Mutating a minibinder against methionyl-tRNA formyltransferase

The target is methionyl-tRNA formyltransferase from Brevibacillus.

Target sequence: MDFYSPDQSSSTDENRVLALYQKVIEGWNKREADLMSEPFAPDGEMIGFDGTQFTGKTEIQKHLQEVFAHHPTPSYVTKIRSIRRLSHGAMILRALAGMIPAGKAELKPELNAHHSFVVVRIEEVWQVVLFQNTPAQFHGRPELVQQFTNELKTML

Starting minibinder: SREELRRELERLAREAEAQYPGDPDLAELLRIVRDRARNASEAQLRAAVDLLEPIARGEDLEEAISLGFMKHQWADPEMWRKLREVHRRIAARR

In silico complex, binder last:
Amino acid sequence: MDFYSPDQSSSTDENRVLALYQKVIEGWNKREADLMSEPFAPDGEMIGFDGTQFTGKTEIQKHLQEVFAHHPTPSYVTKIRSIRRLSHGAMILRALAGMIPAGKAELKPELNAHHSFVVVRIEEVWQVVLFQNTPAQFHGRPELVQQFTNELKTML
Amino acid sequence: SREELRRELERLAREAEAQYPGDPDLAELLRIVRDRARNASEAQLRAAVDLLEPIARGEDLEEAISLGFMKHQWADPEMWRKLREVHRRIAARR
């Protein structure tokens, strides 16, 4: 299974999308709601690991402020799968995502997810219109959970 | 069903007590979970069961709270808020 390599196939727009994704992930890992929400379009959407949908940068920021103020949060480990152009002003990034609980050193496979990250150019600015988690539990196929986790371990 | 989930919840609670005998943090966690379970929906009971399963296996309380929150944060927000103080006490001892 092939994964994205910046050294082999990068373009200016691909680098912009990657930078936005890295900023979102960094914001979560640093527990900084402003940093994480900044890349979102005003009407951008986020779908959380439990399936809850948030619509709008302001709603996303407010939710993240509540989460970071009151709850322990694990940190993301991610591996970019692909970055593809959808149209002149639209791109999608796909990644494997796993999480390490606060104060721990190992991935928790129960928190594995696919990330879908859609960005559009609005008035010459690339903005996130969708950040979606899809839990990657593979129901009844633990070998796939292990393969997914093993790919993420290469990023540690 | 809710009835089946309540039975499973109590089974897991007993197993958790065996893993952490006399632990005041576990005792408070179970108090919160049992209180919430009295009038809980099926979704709320599933969140509680998923919280207790790793604890019943002897896994870390702090990790179990974090995992359960990520999987079920909207099923019972009040439970997770009450568990915040338990988590903070555990974290402060480490």
């Amino acid at each position: 299974m092939d994964f994205y390599s910046p050294d082999q196939s990068s373009s200016t727009d691909e680098n912009r999308v990657l930078a936005l994704y890295q900023k979102v992930i960094e914001g979560w890992n640093k527990r900084e709601a402003d940093l994480m929400s900044e890349p979102f379009a005003p009407d951008g959407e986020m779908i959380g690991f439990d399936g809850t949908q948030f619509t709008g940068k302001t709603e996303i920021q407010k939710h993240l402020q509540e989460v970071f103020a009151h709850h322990p949060t694990p940190s993301y480990v991610t591996k970019i799968r692909s970055i593809r152009r959808l149209s002149h002003g639209a791109m999608i990034l796909r990644a494997l995502a796993g999480m390490i609980p606060a104060g721990k050193a190992e991935l928790k496979p129960e928190l594995n997810a696919h990330h879908s990250f859609v960005v559009v150019r609005i008035e010459e600015v690339w903005q996130v219109v969708l950040f979606q988690n899809t839990p990657a539990q593979f129901h009844g196929r633990p070998e796939l959970v292990q393969q997914f986790t093993n790919e993420l371990k290469t990023m540690l | 069903s809710r009835e089946e989930l309540r039975r499973e919840l109590e089974r897991l609670a007993r197993e958790a007590e065996a893993q952490y005998p006399g632990d005041p943090d576990l005792a408070e966690l179970l108090r919160i979970v049992r209180d919430r379970a009295r009038n809980a929906s099926e979704a709320q009971l599933r969140a509680a069961v998923d919280l207790l399963e790793p604890i019943a296996r002897g896994e870390d309380l702090e990790e179990a709270i974090s995992l359960g929150f990520m999987k079920h944060q909207w099923a019972d927000p009040e439970m997770w808020r009450k568990l915040r103080e338990v988590h903070r006490r555990i974290a402060a001892r480490r």

Every structure and binding outcome described here is a computational prediction, not a measurement.

What happens when the binder changes from Q to F at position 73? The modelled interface improves. Q73, on the binder's fourth helix, only grazes the target's D50, H63 and V67, whereas the new ring rests against target E66. Binder M70 also gains contact with target F49, and binder W80 a backbone hydrogen bond with target H71, while binder S66, W74 and R84 lose interactions. The benefit may come from the ring or from this wider rearrangement. F73 is carried forward.

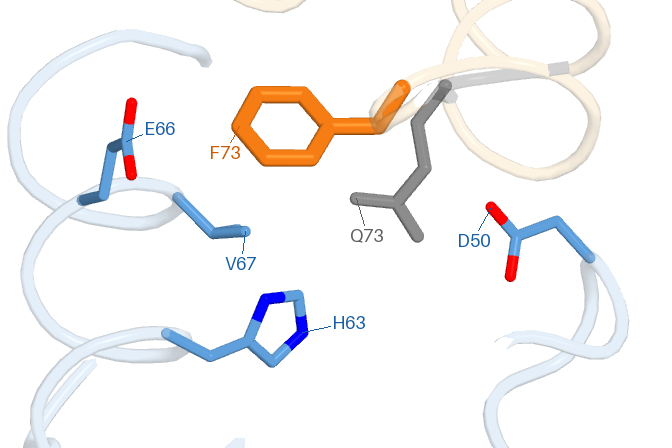
Q to F at position 73, with the old side chain in gray, the new one in orange and target residues D50, H63, E66 and V67 in blue. In every panel, a dashed line is a polar contact in that particular model; some don't hold up in repeat predictions, and the text doesn't count them.

How does M to W at position 70 fare? It is predicted to destabilize the complex severely. M70, also on the fourth helix, nestles among the target's W28, F49, P74, M99 and L111. With tryptophan, the binder cannot be placed reliably. A flexible methionine probably fits this hydrophobic pocket in a way that a rigid double ring cannot.

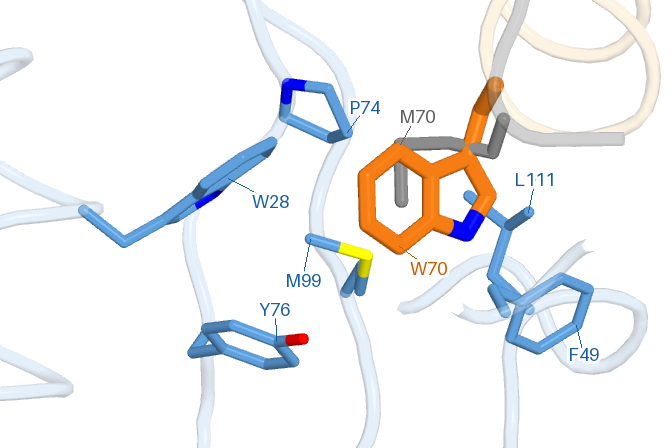
M to W at position 70, with target residues W28, F49, P74, M99 and L111.

What about F to E at position 69, next door? The modelled interface deteriorates sharply. F69 lies against the target's V67 and H71, and the variant has no dependable docked structure. The likely cost is trading a nonpolar ring for a charged group that prefers water.

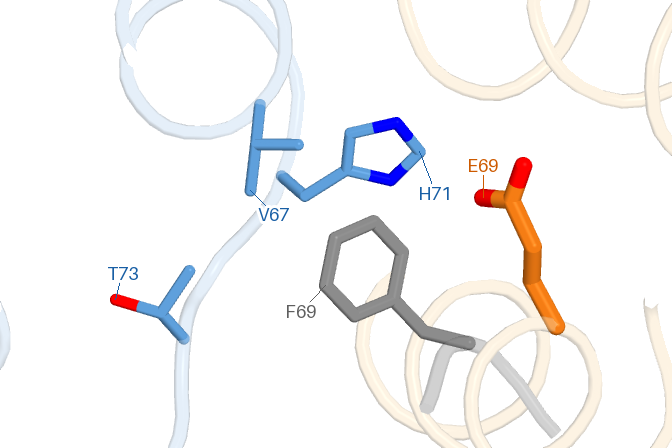
F to E at position 69, beside target residues V67, H71 and T73.

What does K to D at position 71 do? The prediction is a much less stable complex. The long lysine side chain leans on target F49, while aspartate leaves the binder's placement uncertain. It may be too short to reach that ring, and nearby target D50 could repel its charge.

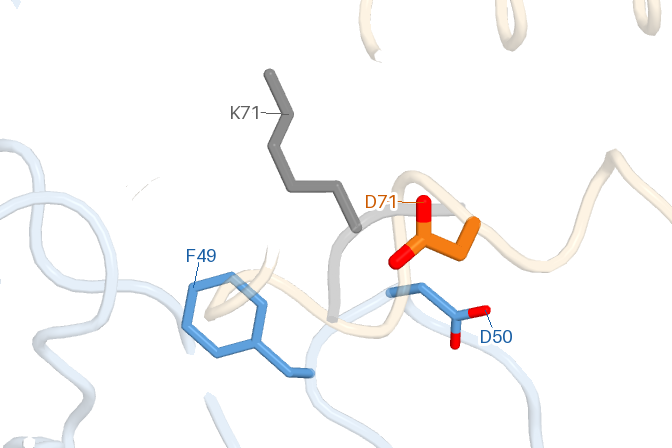
K to D at position 71, overlaid on the earlier design's pose near target residues F49 and D50.

How does the complex respond to M to Y at position 70? This mutation is predicted to destabilize it greatly. Methionine's fit among target W28, M99 and their neighbors gives way to no convincing arrangement. Tyrosine is smaller than tryptophan but also flat and rigid, suggesting that this pocket cares about shape as well as hydrophobicity.

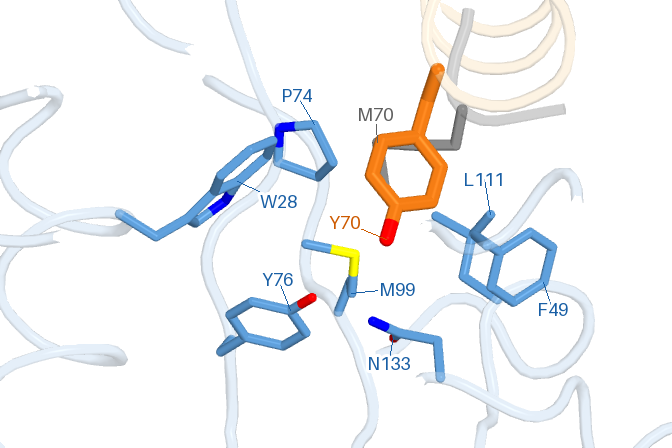
M to Y at position 70, with target residues W28, F49, P74, Y76, M99 and L111.

What follows from F to A at position 73? The modelled interface deteriorates, so F73 stays. The ring's packing against target E66 disappears, as do the contacts that binder M70 and W80 gained with it. Binder A73 and W74 form backbone hydrogen bonds with target D50, but in this setting those apparently do not make up for the loss.

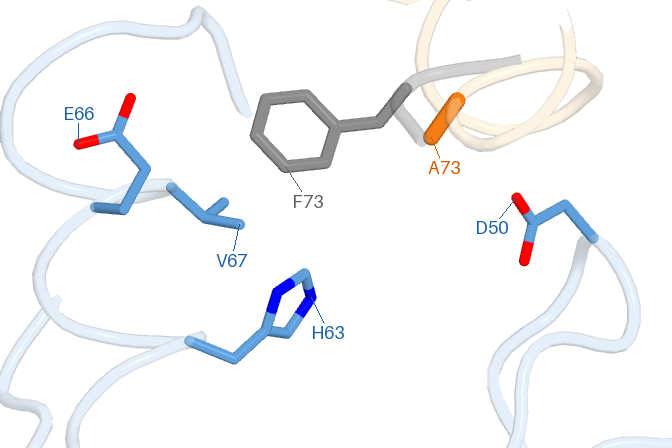
F to A at position 73, near target residues D50, H63, E66 and V67.

What is the effect of W to T at position 80, on the fifth helix? A large destabilization is predicted. W80 both touches target H71 and shares a backbone hydrogen bond with it, and the threonine variant yields no trustworthy binding geometry. The big ring may support the interface directly, or help hold the binder's helices in position.

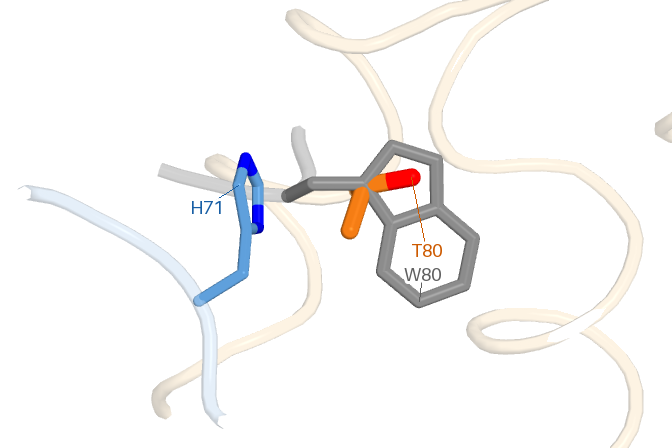
W to T at position 80, next to target residue H71.

How does W to S at position 74 turn out? It is predicted to stabilize the complex. W74, on the fourth helix, lies against the target's T52, F54 and H63 and hydrogen bonds to H63. Serine exchanges all this for a hydrogen bond to target D50, which suggests that a small polar group suits the spot beside that carboxylate. Binder W80 loses its hydrogen bond to target H71, so that bond alone probably does not explain W80's importance. S74 joins F73 in the best design so far.

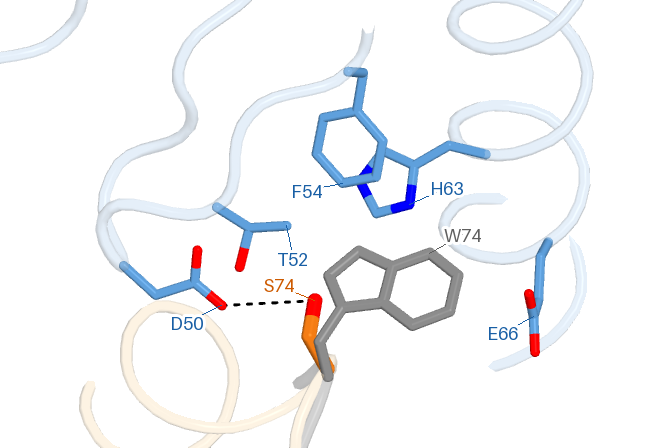
W to S at position 74, with target residues D50, T52, F54 and H63.

What comes of F to P at position 73? The modelled interface deteriorates badly. In the best design so far, F73 contacts the target's H63, E66 and V67, but with proline no clear binding mode emerges. Proline lacks the backbone NH that helical hydrogen bonding needs, so it may distort the fourth helix.

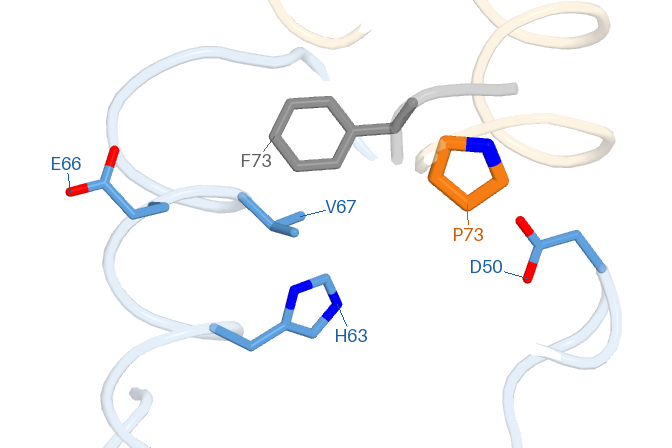
F to P at position 73, near target residues D50, H63, E66 and V67.

And L to V at position 67, earlier in that helix? The modelled interface improves, and the mutation is kept. Leucine touches the target's E110 and L111, while valine sits against K108 and L111. At the binder's tail, R94 gains contact with target G103 and a hydrogen bond to its backbone. Perhaps the shorter hydrophobic side chain lets the binder settle more comfortably along this target loop.

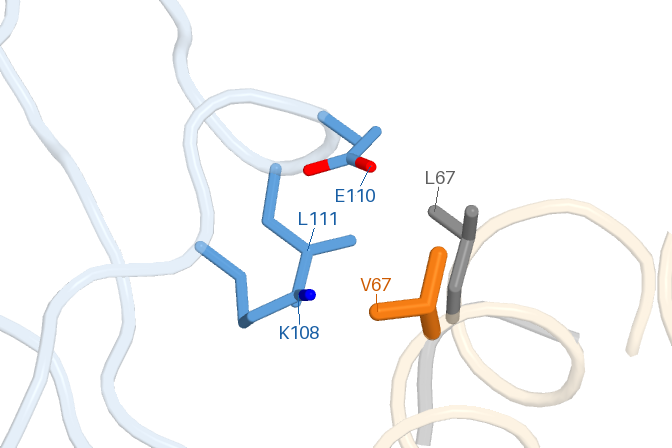
L to V at binder position 67, with target residues K108, E110 and L111.

What happens with E to K at position 63? This charge reversal is predicted to destabilize the complex strongly. E63, on the fourth helix, forms a salt bridge with target K108 and rests against target K104. Lysine makes no lasting contact, and binder R94 loses its hydrogen bond to target G103. A positive charge is presumably unwelcome beside these target lysines.

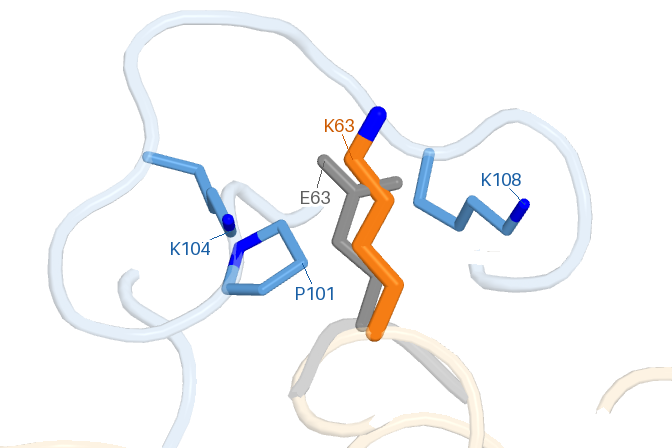
E to K at position 63, with target residues P101, K104 and K108.

Where does R to G at position 84 lead? The complex is predicted to become more stable, and G84 is carried forward. Arginine reaches from the fifth helix to target H70, whereas glycine only skims H70 and P72. Binder S66 gains a hydrogen bond to the backbone of target P72, while binder E62 and E63 lose packing against target K104. Removing bulk may allow a better seating, though the contacts do not clearly explain the gain.

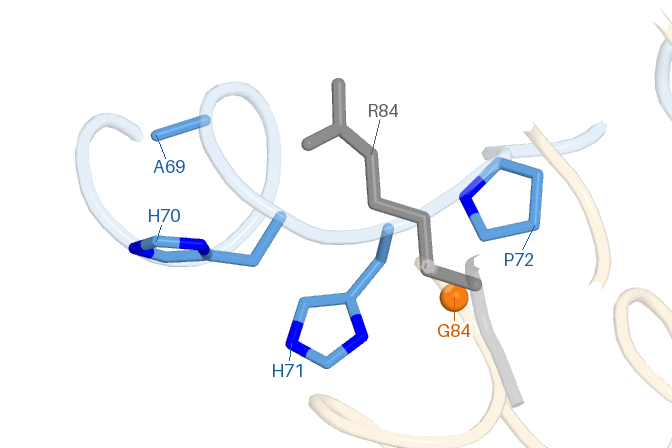
R to G at position 84, alongside target residues A69, H70, H71 and P72.

How does E to D at position 62 compare? Predicted stability is essentially unchanged, so E62 remains. From this spot on the fourth helix, either acid forms a salt bridge with target K104. Several other contacts shift, but the charge seems to work at either side-chain length.

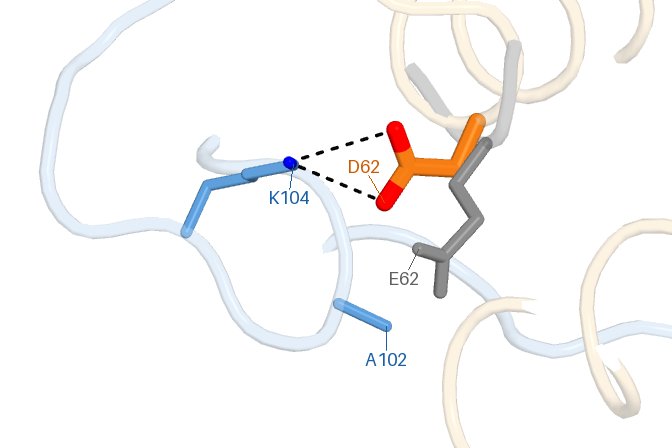
E to D at position 62, near target residues A102 and K104.

What does F to Q at position 73, restoring the starting residue, do now? The modelled interface holds about level, and F73 is retained. The ring contacts the target's H63 and H71, while glutamine again only brushes target D50, H63 and V67. Phenylalanine's earlier advantage apparently depends on context, since binder positions 67, 74 and 84 have all changed in between.

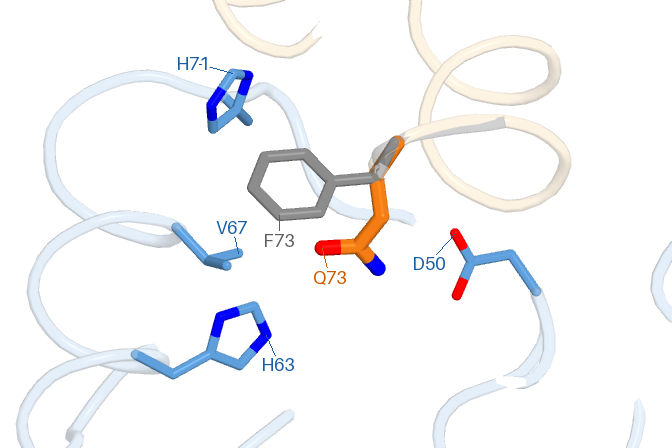
F to Q at position 73, with target residues D50, H63, V67 and H71.

What about I to L at position 65? It makes no appreciable difference to predicted stability, and I65 stays. Isoleucine, on the fourth helix, scarcely reaches target P72, and leucine has no consistent target contact. Gains and losses elsewhere appear to cancel, as might be expected for a conservative mutation at the rim of the interface.

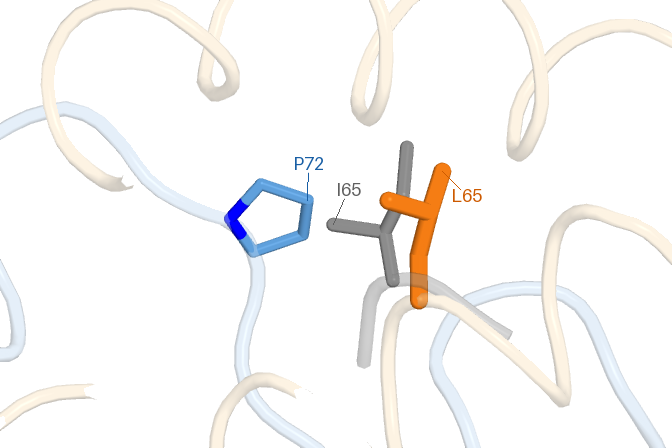
I to L at position 65, near target residue P72.

The best design overall combines L to V at position 67, Q to F at position 73, W to S at position 74 and R to G at position 84. Its interface is modelled with confidence and is greatly improved over that of the starting design.

Final sequence: SREELRRELERLAREAEAQYPGDPDLAELLRIVRDRARNASEAQLRAAVDLLEPIARGEDLEEAISVGFMKHFSADPEMWRKLGEVHRRIAARR

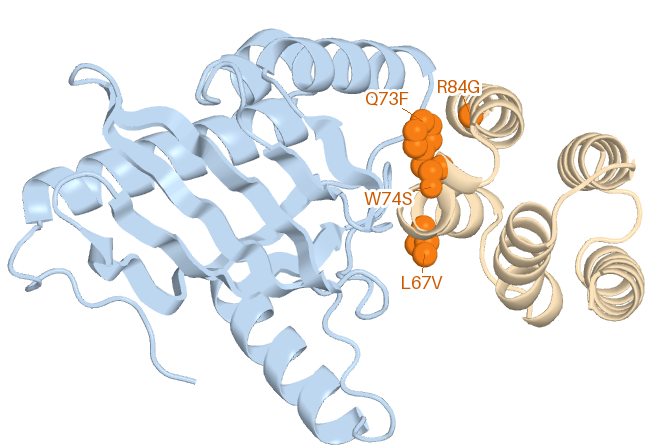
The whole final complex, with the target in pale blue, the binder in pale orange and the side chains that differ from the start as orange spheres.

What, then, does this target want from a binder? The predictions favor a helix with a closely fitted hydrophobic center: flexible M70 in the pocket formed by target W28, P74, M99 and L111, aromatic F69 against target V67 and H71, and a compact valine at binder position 67 beside target L111. Around that center, they favor a long, positive K71 reaching target F49 and E110, a small, polar S74 hydrogen bonding to target D50 and T52, and acids at binder positions 62 and 63 facing target K104 and K108. On the fifth helix, tryptophan is preferred to threonine at position 80, and glycine to arginine at position 84.

In the final setting, the models tolerate E or D at binder position 62, I or L at 65, and F or Q at 73. They argue most strongly against large aromatic rings at 70, acids at 69 or 71, a positive charge at 63, proline at 73 and shrinking W80 to threonine.